Side-chain substitutions in a minibinder against an S1 motif protein

A site that mixes exposed aromatic rings with charged groups poses a chemical problem: a binder has to cover the oily patches without stripping water from charges that then find no partner. The target here, a bacterial S1 motif domain-containing protein, presents such a mixture across its strands, loops and short helical segments.

Target sequence: MKRVEEITADIEVGKIYEGRVAKLMDFGAFVNILPGKDGLVHISQISDERVENVSDKLSEGEIVKVKVLEVDKQGRVRLSMKAANE

The starting design is a helical minibinder of 92 residues: SGMIRLLKRKARESPEVRRAARIVYVYYVKAQSAENVGDVDVTPEGDRAFKVLRKVFTDEQLVQIGIEIAEAADYDPARAMEVVEDIIDNPN

Folding the sequences together gives this model.
């Protein structure tokens, strides 16, 4: 682990994390991947199969594997469960 | 972008889509703010609105529209309503 380390943790695009589902929404789920760092898994990124309701596939508190797709210029993190399980 | 034009067209063709888009995308911009993620809950109205949009747009289209709206709002939740209304109520 990089030790800049124990002062800050940086999000790496393309890296897979095990995160905790923090909040379910109708368009997706927020997943905590590092202390103080949540990303969004959009409903289209939960599964290869069409997801009817987010709550059918995910529960708050659940641990999931997610891959970081991008970090926007506001620091918003976009995640994919699909990409993490390829 | 083509996605904003698509949203405008569908909202012009259907008052139901226009109303649903207003609800969903204001929510989307607000939820994308870290300050609002815990304060933004799914409501029955929001759930119904999202389902309306899913009949008209693919999930990939819904995501891309949301991103473009959030970018247009500068990811500022205070601007969400204004930006969304400018898009869906502007015929040109």
């Amino acid at each position: 682990m990089k030790r800049v380390e124990e002062i800050t943790a940086d999000i790496e695009v393309g890296k897979i994390y095990e995160g905790r589902v923090a909040k379910l929404m109708d368009f997706g789920a927020f997943v905590n991947i590092l202390p103080g760092k949540d990303g969004l898994v959009h409903i289209s990124q939960i599964s290869d199969e069409r997801v009817e309701n987010v709550s059918d596939k995910l529960s708050e508190g659940e641990i999931v594997k997610v891959k970081v797709l991008e970090v926007d210029k506001q620091g918003r993190v976009r995640l994919s469960m699909k990409a993490a399980n390829e | 972008s083509g996605m904003i034009r698509l949203l405008k067209r569908k909202a012009r063709e259907s008052p139901e889509v226009r109303r649903a888009a207003r609800i969903v995308y204001v929510y989307y911009v607000k939820a994308q703010s870290a300050e609002n993620v815990g304060d933004v809950d799914v409501t029955p109205e929001g759930d119904r609105a999202f389902k309306v949009l899913r009949k008209v747009f693919t999930d990939e289209q819904l995501v891309q529209i949301g991103i473009e709206i959030a970018e247009a709002a500068d990811y500022d939740p205070a601007r969400a309503m204004e930006v969304v209304e400018d898009i869906i109520d502007n015929p040109n």

All structures and outcomes here come from computation, and none is measured. Each candidate makes one substitution in the running best, initially the starting design, and is compared with it.

Changing alanine 70 to phenylalanine, in the binder's fourth helix, is predicted to impair binding severely. Ala70 has no consistent contact with the target, and the variant cannot be placed reliably. The ring may crowd the binder's own fold, but the contacts do not settle this.

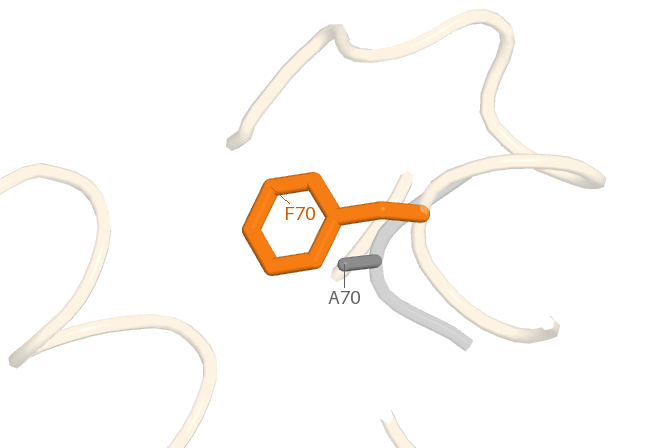
Alanine 70 to phenylalanine, overlaid on the earlier pose, with the old side chain gray and the new one orange; target residues, blue in close-ups, are too distant to appear. Dashes in these pictures mark polar contacts in a single prediction; only those that persist from model to model count as bonds in the text.

With arginine 54 to alanine, in the third helix, the design ranks far lower. Arg54 hydrogen bonds to the backbone of target Val51 and Glu52, despite the like charge of target Arg50 nearby. A methyl group cannot make those bonds, which may be why the model finds no dependable complex.

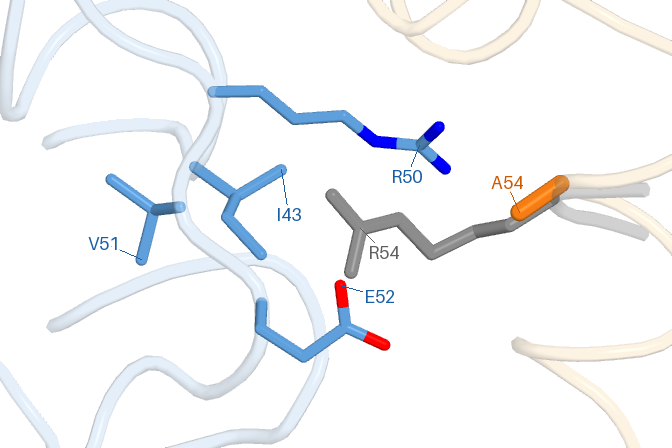
Arginine 54 to alanine, overlaid on the earlier pose, with target Ile43, Arg50, Val51 and Glu52.

Isoleucine 67 to leucine, in the fourth helix, leaves predicted binding about the same. Both isomers rest against target Arg78, so the branch point seems to matter little. Isoleucine stays.

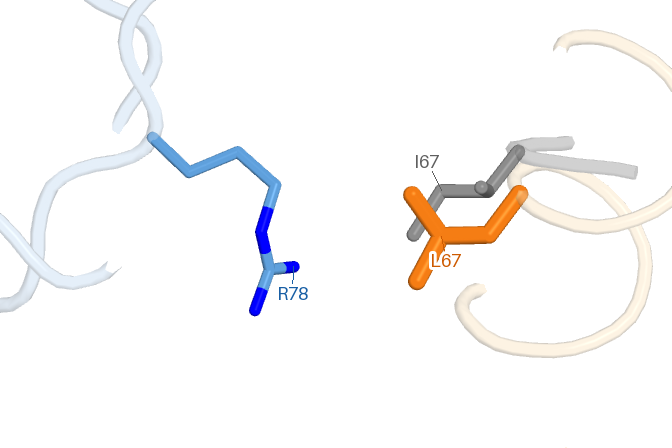
Isoleucine 67 to leucine, beside target Arg78.

The candidate with glutamine 32 to arginine, in the second helix, ranks about level and is set aside. Arginine keeps the backbone hydrogen bond with target Arg76 and adds packing against Phe30, Leu40 and Arg76. The cost of bringing positive charges together may offset that packing.

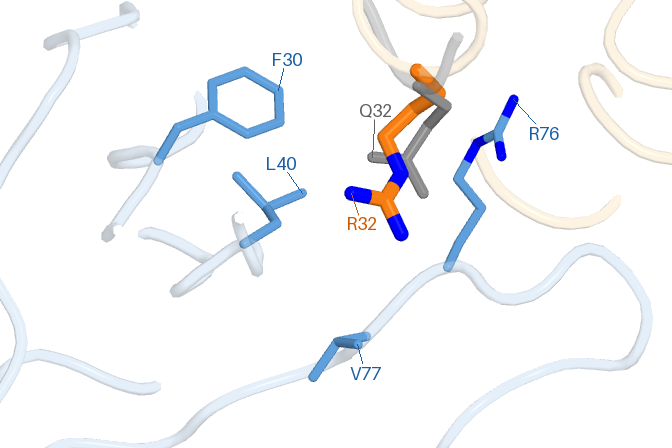
Glutamine 32 to arginine, with target Phe30, Leu40, Arg76 and Val77.

Phenylalanine 50 to leucine, in the third helix, makes the design much less likely to bind, by the model. The ring lies against target Asp26, Phe27 and Ile43, whereas the leucine variant has no reliable placement. A smaller, branched side chain probably fills this space poorly.

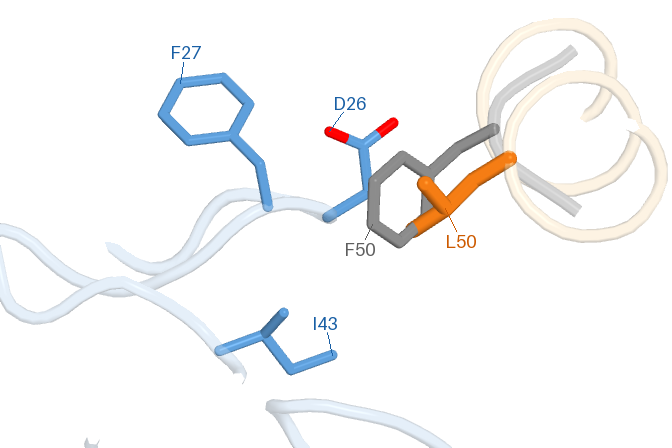
Phenylalanine 50 to leucine, overlaid on the earlier pose, with target Asp26, Phe27 and Ile43.

In the second helix, tyrosine 27 to glutamine is predicted to strengthen binding greatly. Tyr27 makes no lasting target contact, but glutamine meets target Met25 and Phe27, and binder Gln32 gains contact with target Phe30. The slimmer side chain may let the helix settle onto this hydrophobic patch. This candidate becomes the running best.

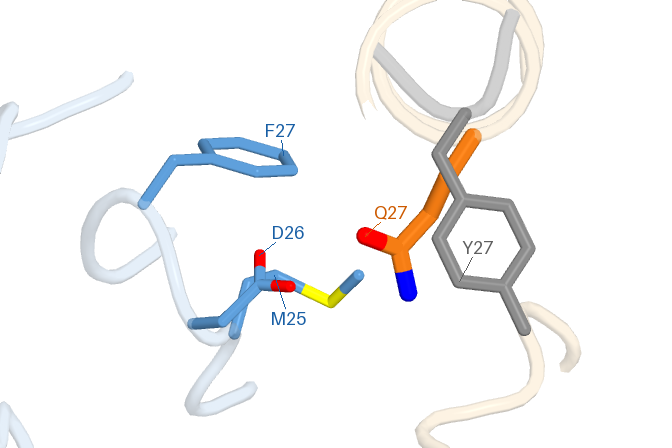
Tyrosine 27 to glutamine, with target Met25, Asp26 and Phe27.

Phenylalanine 50 to tyrosine ranks lower. The ring still touches target Asp26 and Phe27 and gains a hydrogen bond to His42, but it loses Ile43. Together with the leucine result, this suggests a preference for a wholly nonpolar aromatic side chain.

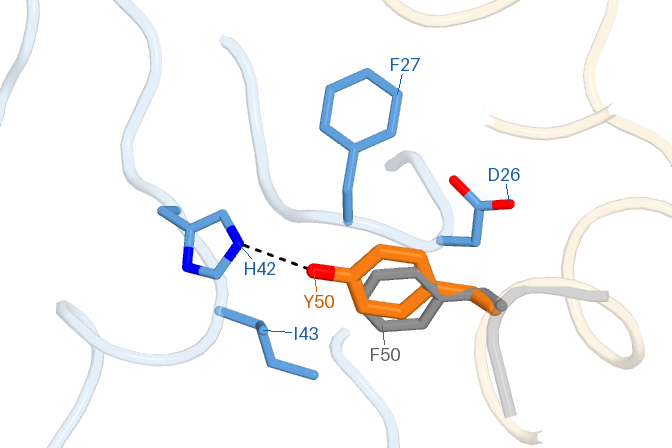
Phenylalanine 50 to tyrosine, with target Asp26, Phe27, His42 and Ile43.

In a binder loop, alanine 34 to serine is predicted to weaken binding sharply. Ala34 has no persistent target partner, so the contacts do not explain why the variant's placement becomes uncertain. The hydroxyl might disturb the loop's shape.

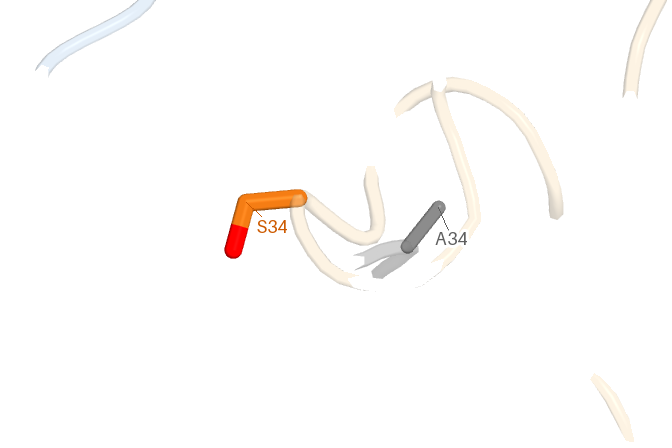
Alanine 34 to serine, with no target residue near enough to draw.

Changing arginine 54 to lysine leaves the design far less likely to bind, by the model. In the running best, Arg54 touches target Ile43 and hydrogen bonds to the Val51 backbone. Lysine yields no trustworthy complex, suggesting that positive charge alone cannot replace arginine's flat array of hydrogen bond donors.

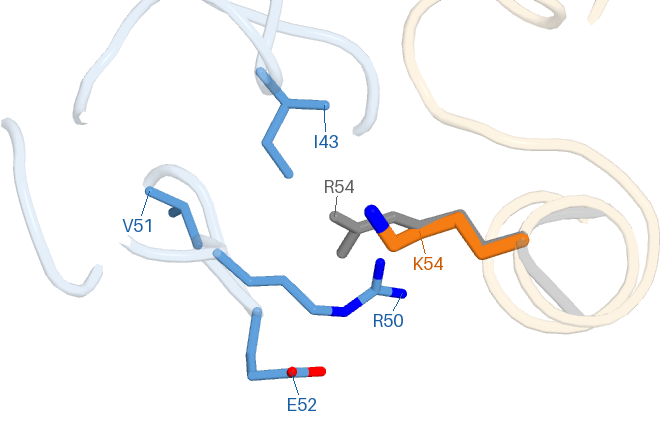
Arginine 54 to lysine, overlaid on the earlier pose, with target Ile43, Arg50, Val51 and Glu52.

Arginine 54 to glutamate ranks far lower too. An acid might seem a natural partner for target Arg50, yet no clear binding arrangement emerges. Glutamate's side chain cannot donate a hydrogen bond to the target backbone, which may matter more than matching the nearby charge.

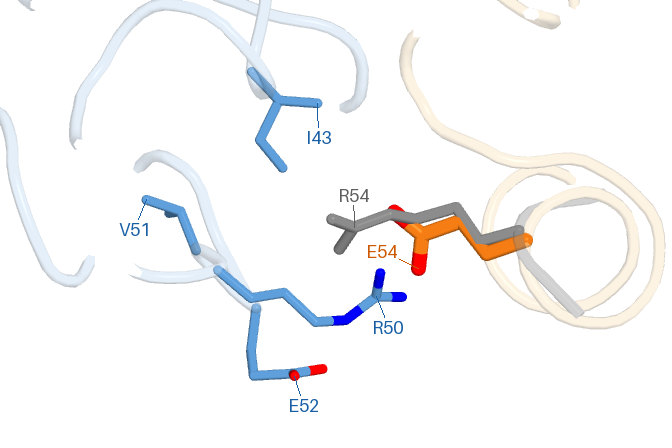
Arginine 54 to glutamate, overlaid on the earlier pose, with target Ile43, Arg50, Val51 and Glu52.

Leucine 62 to glutamine, in the fourth helix, has little predicted effect and is not kept. Either residue only grazes target His42, so polarity here probably has little bearing on the interface.

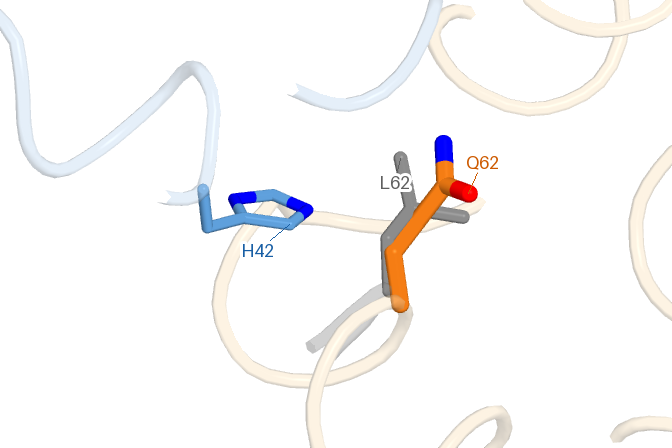
Leucine 62 to glutamine, near target His42.

Alanine 31 to isoleucine, in the second helix, is predicted to impair binding greatly. The alanine methyl sits against target Phe30, and with isoleucine the model cannot seat the binder convincingly. The branched side chain probably needs more room than this close approach allows.

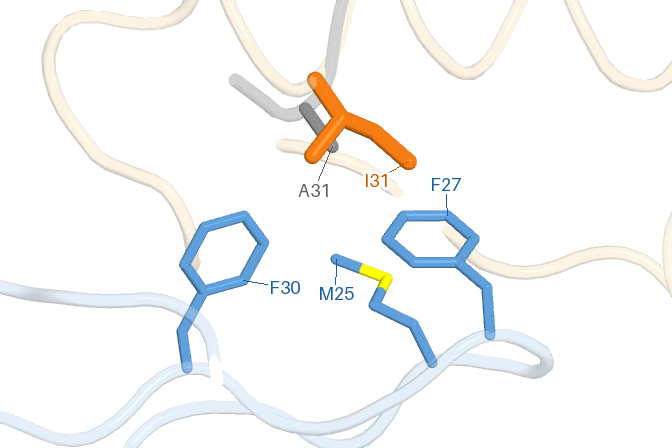
Alanine 31 to isoleucine, with target Met25, Phe27 and Phe30.

In the third helix, aspartate 47 to histidine is predicted to improve binding. Asp47 holds a negative charge near target Asp26. Histidine instead lies against Asp26, forms backbone and side-chain hydrogen bonds with it, and also bonds to target Asn53. Trading repulsion for pairing likely explains the gain, although binder Gln27 loses touch with target Phe27. His47 joins Gln27 in the running best.

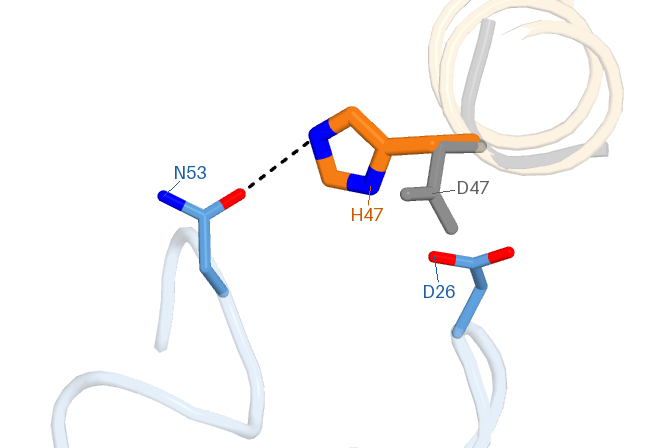
Aspartate 47 to histidine, with target Asp26 and Asn53.

The candidate with tyrosine 28 to tryptophan, in the second helix, ranks lower. Tryptophan keeps tyrosine's contact with target Phe27 and also reaches His42. The contacts alone do not account for the decline, though the larger ring may fit less comfortably.

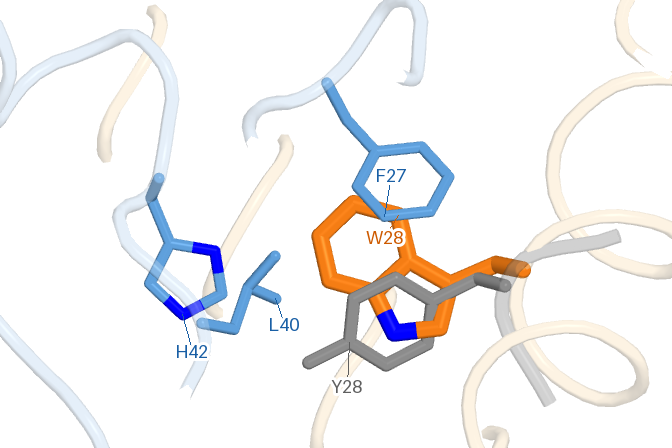
Tyrosine 28 to tryptophan, with target Phe27, Leu40 and His42.

Valine 63 to glutamate, in the fourth helix, makes the design more likely to bind, by the model. Valine touches only target His42. Glutamate keeps that contact, lies along Gln45 and Arg78, hydrogen bonds to Ser44 and Gln45, and forms a salt bridge with Arg78, so a carboxylate appears well matched to this polar patch. Elsewhere, binder Tyr28, Asp59 and Glu60 gain contact with target Leu40, Ile43 and Ser44 respectively, while binder His47 loses its bond to target Asn53. Glu63 is carried forward.

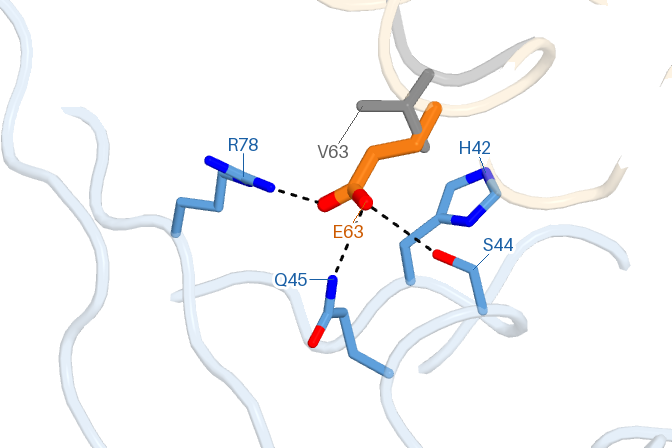
Valine 63 to glutamate, with target His42, Ser44, Gln45 and Arg78.

Glutamine 32 to isoleucine leaves the ranking essentially unchanged, so glutamine remains. Both touch target Phe30 and make a backbone hydrogen bond with Arg76. Binder Ser33 gains a backbone bond with that arginine, while binder Asp74 loses its hydrogen bond to target Gln74. Reliance on the backbone could explain why position 32 accepts such different side chains.

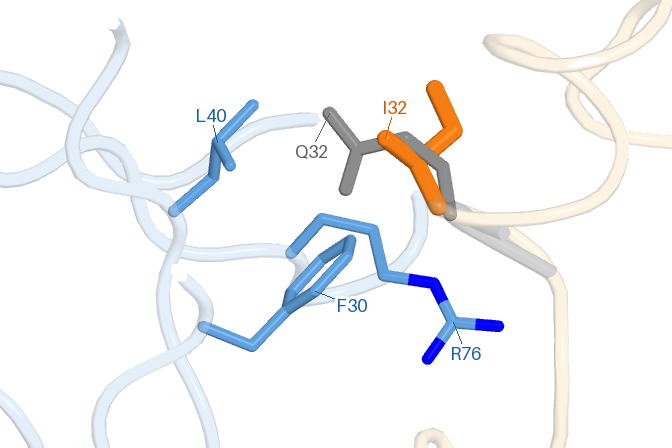
Glutamine 32 to isoleucine, with target Phe30, Leu40 and Arg76.

With arginine 54 to glutamine, predicted binding holds about steady, and arginine is retained. The bonds to target Val51 and Glu52 give way to a backbone hydrogen bond with target Arg50, which also gains a backbone bond with binder Phe57 and a salt bridge with binder Asp59. These contacts and the relief of repulsion may compensate. Unlike the other variants at position 54, this one also carries His47 and Glu63, which could cushion the change.

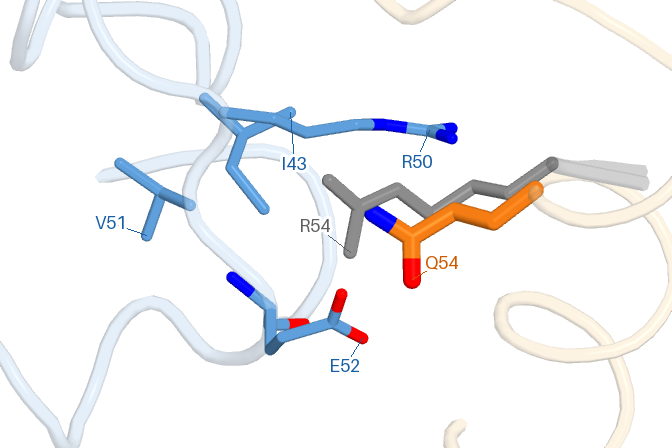
Arginine 54 to glutamine, with target Ile43, Arg50, Val51 and Glu52.

The overall best combines tyrosine 27 to glutamine, aspartate 47 to histidine and valine 63 to glutamate. It ranks far higher than the start, and its interface is predicted with confidence.

Final sequence: SGMIRLLKRKARESPEVRRAARIVYVQYVKAQSAENVGDVDVTPEGHRAFKVLRKVFTDEQLEQIGIEIAEAADYDPARAMEVVEDIIDNPN

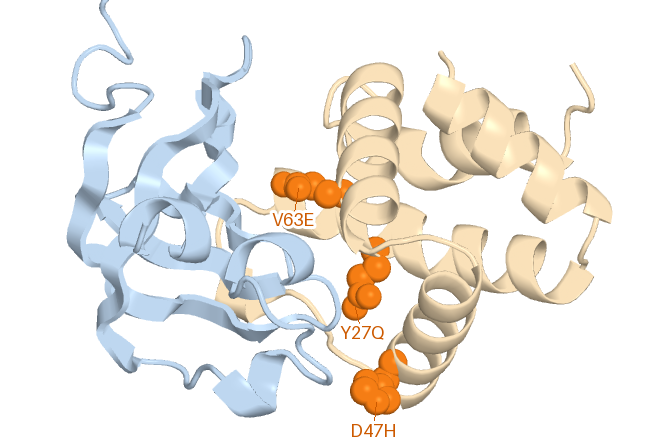
The final complex, with the target pale blue, the binder pale orange and the side chains that differ from the start as orange spheres.

Against this target, the predictions favor a close fit over the hydrophobic patch of Met25, Phe27, Phe30 and Ile43. On the binder, that means a nonpolar aromatic at 50, a small alanine at 31, glutamine over tyrosine at 27 and tyrosine over tryptophan at 28, with Val37, Val40 and Val42 completing the cover. Around the patch they favor matched polar groups: histidine at 47 facing target Asp26, glutamate at 63 facing target Ser44, Gln45 and Arg78, and arginine at 54 reaching the target backbone, with glutamine comparable in the final design. Binder Asp74 and Tyr75 add contacts around target Gln74, though their importance is untested.

Binder positions 32, 62 and 67 tolerate the alternatives tried. The predictions argue against extra bulk at 28, 31 and 70, serine at 34, aspartate at 47, leucine or tyrosine at 50, and alanine, lysine or glutamate at 54.